Student: The target is a MarR-type helix-turn-helix domain protein from Hymenobacteraceae: MTLNKEFGISSFRNEWQKASLSILYTYGFLSNGYESFFKKHNLTTQQYNALRILRDQFPKPVSTSFLREKMMDKMSDASRLVSRLSAKGLVTVTQNPSDKRLVNILISAEGQKLCNEIDADLHNLDALLKGLSEEEALTLIELLAKARASILRQTNEEVETAVESVNA

The starting design is an 84-residue minibinder: MTEEEIEEIRERLEEIWLRLEDLLMQELAVRKQMRDAAEDADSFEDPEYKKKDAKLKKELKKIEEEFERLWAEGAELEEILKQQ

The predicted pose of the binder on its target:
């Protein structure tokens, strides 16, 4: 007999835990829908994101460091990602004349064309959530914003408490 | 219902929620492996990629089927408790 059962208290799932599980599980389905969409264009989601960043910077070349920073997924092997895009003819890579260890990455004409074709199709991703009415989608947006604000406040308080404990 | 029957339902609900958390962690790991395999592939037509992707999709389908079943069982049990 556990202590929780002895005192008539059990570890119950509450509505906040159910909401957390629902959000994370739904993220998996949404992410898969995005991957399926970009796969039709012979890209991963990360490859498309890299192309979009490079197009936005065109005609300015970028470094792998810049690309990694803008993609927010800092664990990705940006050099391998760029190599894949180069092999597909979607980017060009040249040596940085100021530092041989660095590269200059520029979207190619074919890369720009592909990005523009994908952009024309992006509305098809909206279908993933069109099982919701517009009113339901607006409510979801509001609730997710409220959840993010709650999460952010809580993690900021934990960081501040940990800093105070170390400095005490 | 008896107190014993209510307690059995609550114990089962606890098992379900713990299992759902575990399944979610497995699902996230399998999806990460699928993304990594796609990024590592020279081509999506590569037989090595296709074999790995097919294996991971089977694993994902099993995880999703168990998750949905347990979610539905949990919802049913919660409804039973509400009617007490």
């Amino acid at each position: 007999m556990t202590l929780n059962k002895e005192f008539g208290i059990s570890s119950f799932r509450n509505e906040w835990q159910k909401a957390s599980l629902s959000i994370l599980y739904t993220y998996g389905f949404l992410s898969n829908g995005y991957e399926s969409f970009f796969k039709k264009h012979n890209l991963t989601t990360q490859q498309y994101n890299a192309l979009r960043i490079l197009r936005d910077q065109f005609p300015k070349p970028v470094s792998t460091s810049f690309l990694r920073e803008k993609m927010m997924d800092k664990m990705s092997d940006a050099s391998r990602l760029v190599s894949r895009l180069s092999a597909k003819g979607l980017v060009t890579v040249t040596q940085n004349p100021s530092d041989k260890r660095l590269v200059n990455i520029l979207i190619s004409a074919e890369g720009q064309k592909l990005c523009n074709e994908i952009d024309a199709d992006l509305h098809n991703l909206d279908a993933l959530l069109k099982g919701l009415s517009e009113e339901e989608a607006l409510t979801l947006i509001e609730l997710l914003a409220k959840a993010r604000a709650s999460i952010l406040r809580q993690t900021n308080e934990e960081v501040e408490t940990a800093v105070e404990s170390v400095n005490a | 219902m008896t107190e014993e029957e209510i307690e059995e339902i609550r114990e089962r609900l606890e098992e379900i929620w713990l299992r759902l958390e575990d399944l979610l962690m497995q699902e996230l790991a399998v999806r990460k492996q699928m993304r990594d395999a796609a990024e590592d592939a020279d081509s999506f037509e590569d037989p090595e990629y296709k074999k790995k992707d097919a294996k991971l999709k089977k694993e994902l389908k099993k995880i999703e089927e168990e998750f949905e079943r347990l979610w539905a069982e949990g919802a049913e049990l919660e409804e039973i408790l509400k009617q007490q």

Where do they meet?

Tutor: The binder's two helices lie against a mostly helical site, including target L21, L24, Y25 and F29, polar N32, T44 and Q47, and basic K18, K39, R80 and R84. All structures and outcomes here come from computation, so they are plausible but unconfirmed by experiment.

Student: Call the best design so far the template. One variant changes the binder's E to L at position 14, in helix 1, and E to W at position 64, in helix 2. E14 has no stable partner, while E64 rests against target F29. What happens?

Tutor: Predicted binding is weaker. The binder cannot be placed reliably, so contacts offer no explanation.

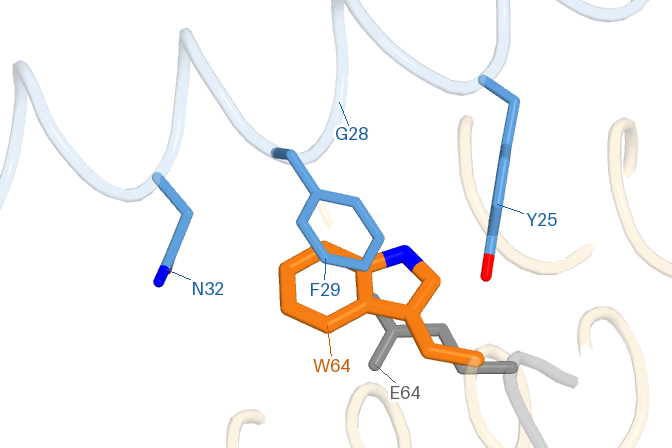
E to W at position 64 near target Y25 and F29, with the old side chain gray, the new orange and target residues blue. Here and below, any dashes link polar atoms that lie close in one sampled model; a bond that most other predictions lack is treated as absent in the text.

Student: What about E to D at position 7 and E to L at position 78? Only E78 has a consistent contact, a salt bridge to target K18.

Tutor: The calculation disfavors the pair, again without a reliable placement. Removing the charge that pairs with K18 may contribute.

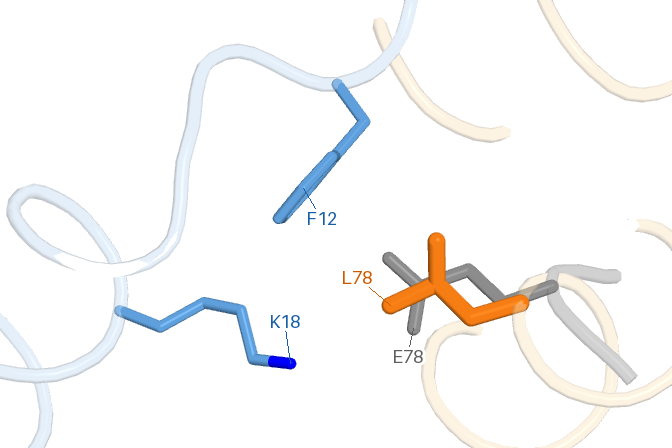
E to L at position 78, beside target F12 and K18.

Student: And E to K at position 11, a helix 1 residue with no lasting target contact?

Tutor: Predicted affinity is essentially unchanged, so the template stays. Lysine finds no partner either, though binder L24 loses touch with target L21.

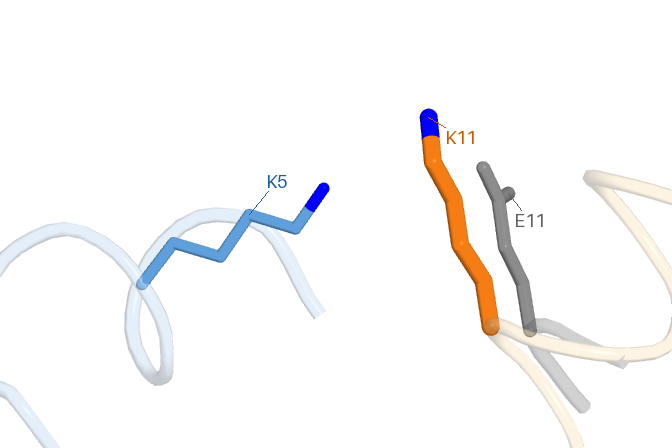
E to K at position 11, with target K5.

Student: Take L to V at position 24 and E to Q at position 27, in helix 1. Binder L24 lies against target L21, L24 and Y25, while E27 grazes target G28.

Tutor: The modelled interface improves, and this becomes the template. V24 keeps only target L24, while Q27 meets target Y25. Binder L13 now touches target R13, and binder W17 and L18 reach target F12, although binder E21 loses its salt bridge to R13. A neutral amide may suit this nonpolar patch better than a carboxylate, but neither change is tested alone.

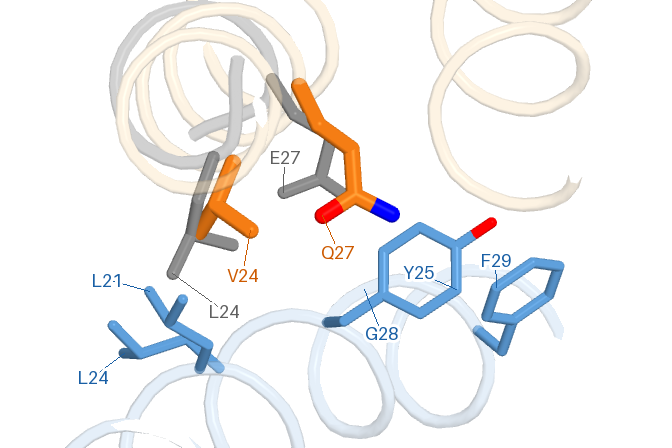
L to V at position 24 and E to Q at position 27, facing target L21, L24 and Y25.

Student: How does L to V at position 28 fare? The leucine leans on target Y27.

Tutor: Predicted binding holds level, and the template keeps leucine. The shorter valine loses the contact, which suggests it contributes little.

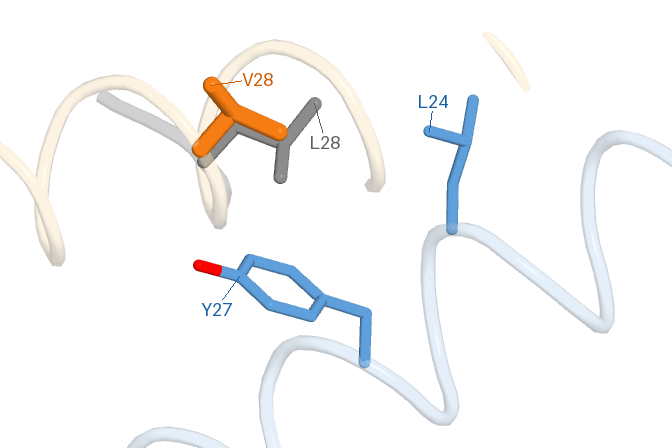
L to V at position 28, near target L24 and Y27.

Student: What of E to L at position 39? Late in helix 1, E39 hydrogen-bonds to target T44 and Q47, and through its backbone to target R84.

Tutor: Predicted affinity decreases. Only the backbone bond survives, and the likely cost is that leucine's side chain cannot accept hydrogen bonds.

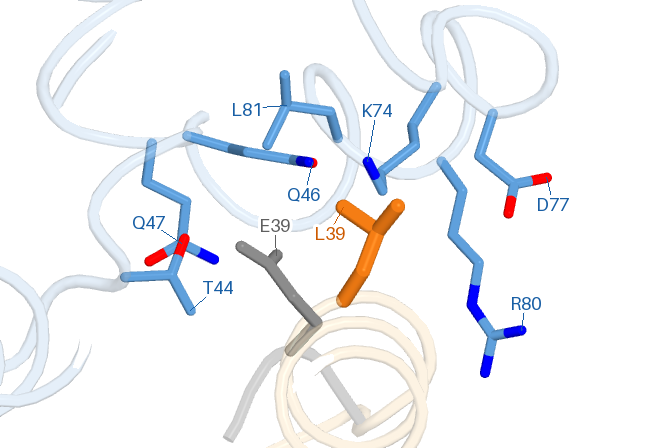
E to L at position 39, near target T44, Q47 and R80.

Student: Consider D to E at position 40 and F to Y at position 44. D40 forms a salt bridge with target R80 and a backbone bond to R84. F44, in the binder's loop, nestles against target K39, N42 and L43.

Tutor: Together they are predicted to weaken binding. E40 makes backbone bonds to both arginines but lacks the salt bridge, and Y44 loses N42. Either loss could outweigh a new backbone bond from binder A41 to R84.

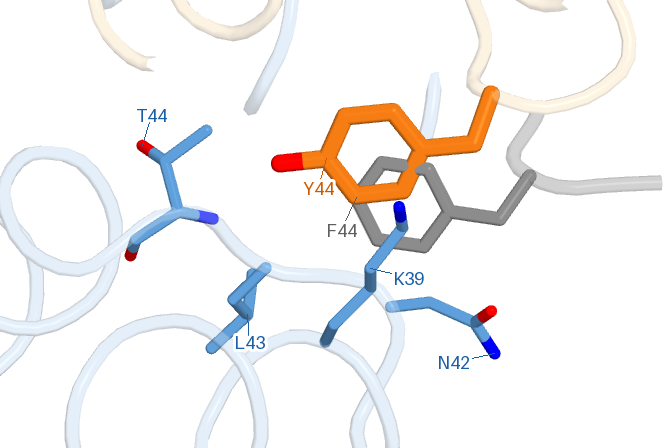
F to Y at position 44, beside target K39, N42 and L43.

Student: And A to Y at position 38 with E to L at position 64? A38 just brushes target T44, and E64 touches target Y25 and F29.

Tutor: The modelled interface deteriorates sharply. L64 keeps both aromatic contacts. Y38 presses against target K39, L43 and T44 and bonds to the L43 backbone, while binder E39 loses its hydrogen bond to T44. The bulky ring may be displacing its neighbor.

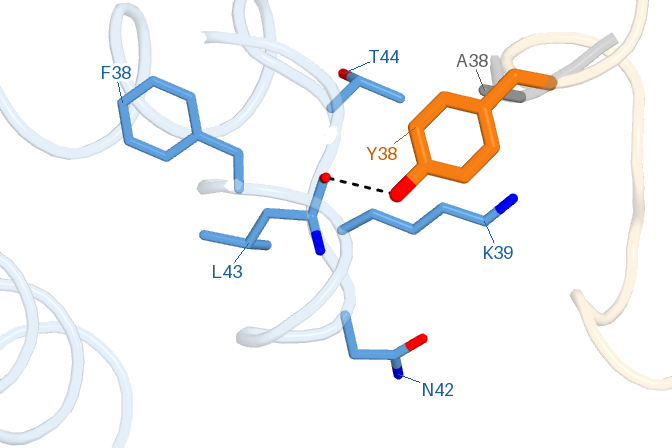
A to Y at position 38, near target K39, L43 and T44.

Student: How about E to A at position 11 and A to I at position 38? E11 is unengaged, and A38 skims target T44.

Tutor: Predicted binding is much weaker. A11 remains unengaged, but I38 settles onto T44, and binder E39 loses its hold there. Crowding at position 38 again seems likely, though it is not isolated.

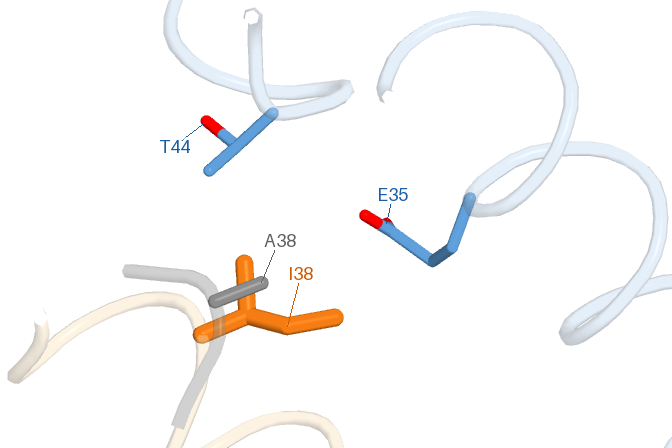
A to I at position 38, with target E35 and T44.

Student: Another variant has R to L at position 31 and R to Q at position 35, in helix 1. R31 bonds to the backbone of target G28 and touches N32. R35 only grazes target Y27, S31 and E35.

Tutor: Predicted affinity increases, and both changes enter the template. L31 covers G28, while Q35 hydrogen-bonds to S31 and touches E35. Binder E21 gains a bond to target Q17, though binder L13, W17 and L18 lose their recently added contacts. Leucine may suit the bare surface over a glycine, but the credit belongs to the pair.

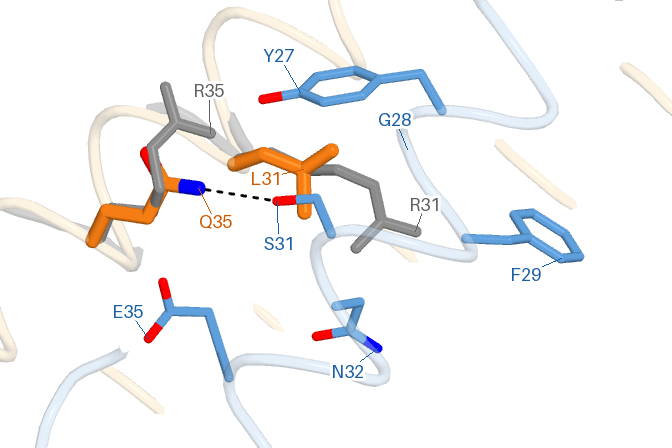
R to L at position 31 and R to Q at position 35, facing target G28, S31 and E35.

Student: What about L to M at position 13 and Q to R at position 35? L13 hardly reaches target R13, and Q35 engages target S31 and E35.

Tutor: The calculation has no clear preference, so the template stands. M13 touches target S11, and R35 reproduces glutamine's contacts. This hints that position 31 mattered more in the previous variant.

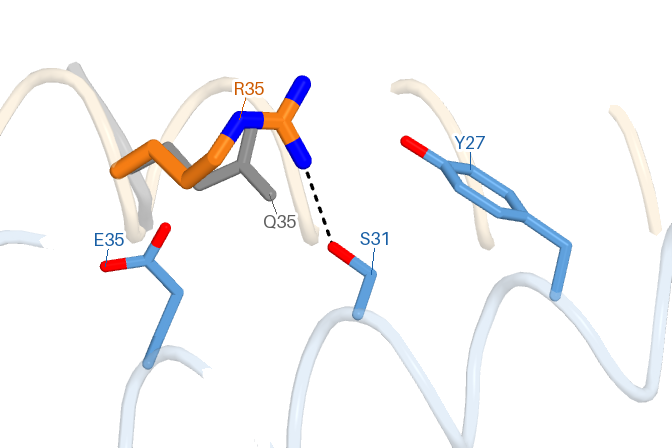
Q to R at position 35, near target S31 and E35.

Student: And E to F at position 78, where helix 2 has its salt bridge to target K18?

Tutor: That is predicted to weaken binding. The ring makes only glancing contact with target F12 and K18, probably too little to replace a charge pair.

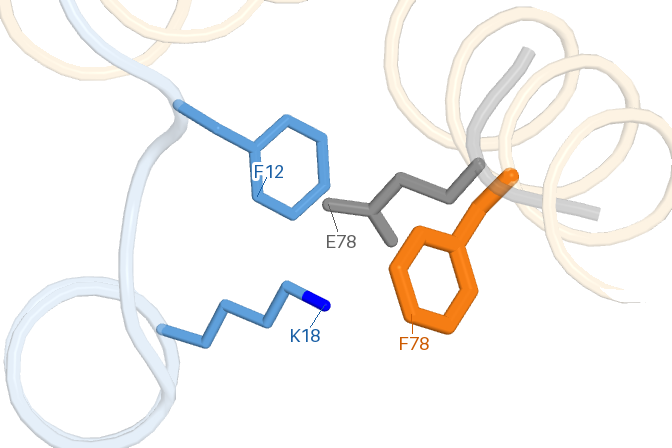
E to F at position 78, beside target F12 and K18.

Student: Suppose we take E to Y at position 39 and F to I at position 67. E39 bonds to target T44, Q47 and R84, and F67, in helix 2, rests on target Y25.

Tutor: Predicted affinity decreases steeply. I67 still touches Y25. Y39 keeps the R84 backbone bond but trades T44 and Q47 for target R80 and the D77 backbone. That trade probably hurts, although isoleucine may share the blame.

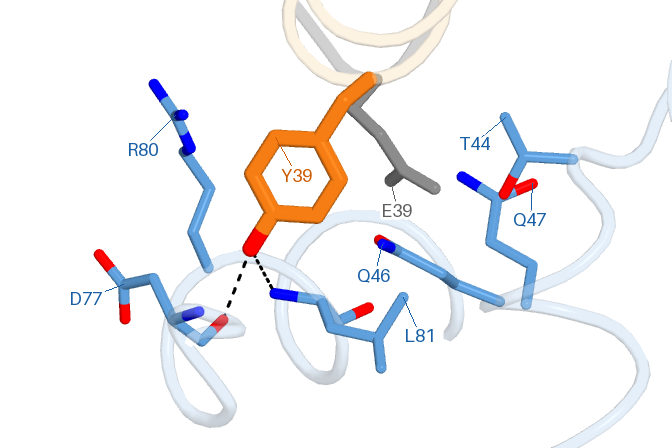
E to Y at position 39, among target T44, Q47, D77 and R80.

Student: What does E to R at position 64 do? In this template the glutamate touches only target F29.

Tutor: It is favored by the calculation and joins the template. R64 lies against target Y25 and F29, hydrogen-bonds to target N32 and the G28 backbone, and bonds to Y25 through its own backbone. Arginine plausibly fits because its long stem covers the rings while its tip donates hydrogen bonds.

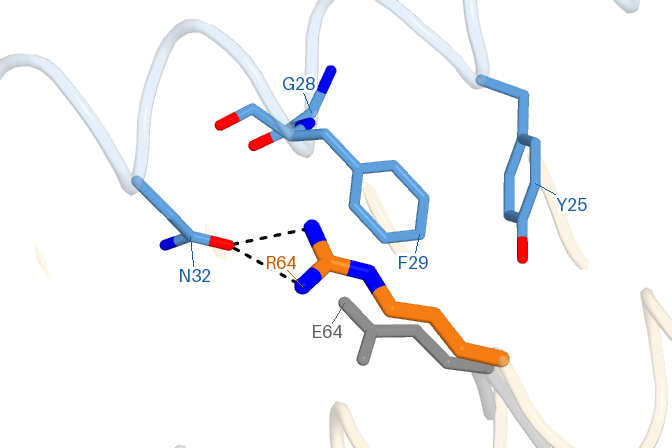
E to R at position 64, with target Y25, G28, F29 and N32.

Student: And E to L at position 21 with E to P at position 39? Binder E21 touches target L21, and E39 still bonds to target T44, Q47 and R84.

Tutor: The modelled interface deteriorates. The new leucine keeps the same partner, but P39 retains only the backbone bond to R84, and binder D40 loses its own. Missing polar bonds are a likely cause, and proline may also distort the helix end.

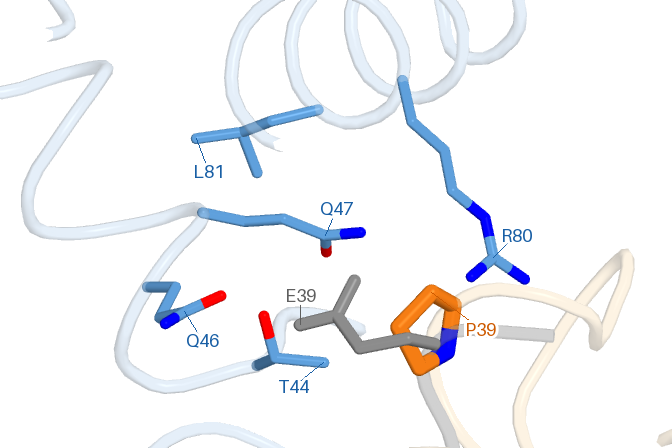
E to P at position 39, near target T44, Q47 and R80.

Student: What about R to Y at position 64, where arginine engages target Y25, G28, F29 and N32?

Tutor: Predicted binding is weaker. Tyrosine touches both rings but makes none of the hydrogen bonds, suggesting that those bonds give arginine its advantage.

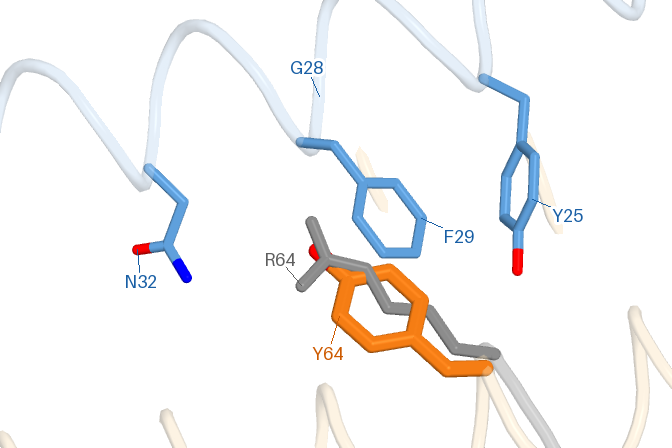
R to Y at position 64, with target Y25, G28, F29 and N32.

Student: Which design is best overall?

Tutor: The template carrying V24, Q27, L31, Q35 and R64. Its interface is modelled with confidence, and its predicted binding is far stronger than the starting design's: MTEEEIEEIRERLEEIWLRLEDLVMQQLAVLKQMQDAAEDADSFEDPEYKKKDAKLKKELKKIREEFERLWAEGAELEEILKQQ

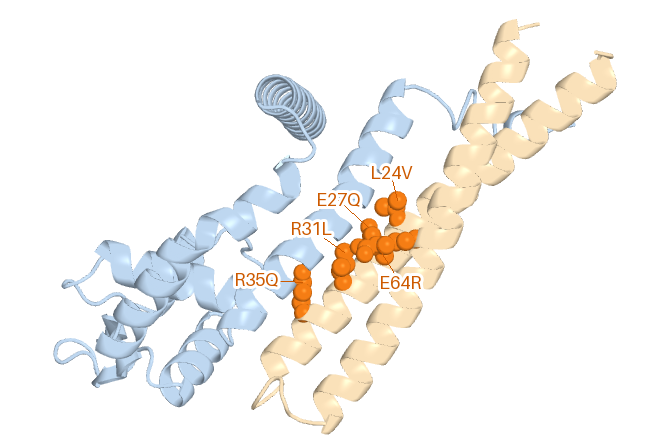
The final complex, with the target pale blue, the binder pale orange and side chains that differ from the start as orange spheres.

Student: So what does this target want from a binder?

Tutor: The predictions most clearly favor three binder residues: glutamate at 39 for target T44 and Q47, arginine at 64 for target Y25, G28, F29 and N32, and glutamate at 78 for target K18. Along helix 1 they favor aliphatic side chains at 24 and 31 and a neutral amide at 27, though that evidence comes from paired changes. Either glutamine or arginine appears to serve at 35.

The model also places binder aromatics W17, F44 and F67 against target L21, L43 and Y25, and binder acids D40, D42 and D53 against target R80, R84 and K39, respectively, though none is tested alone. The predictions argue against bulk at binder position 38, and against trading well-placed hydrogen bonds or salt bridges for hydrophobic contact alone.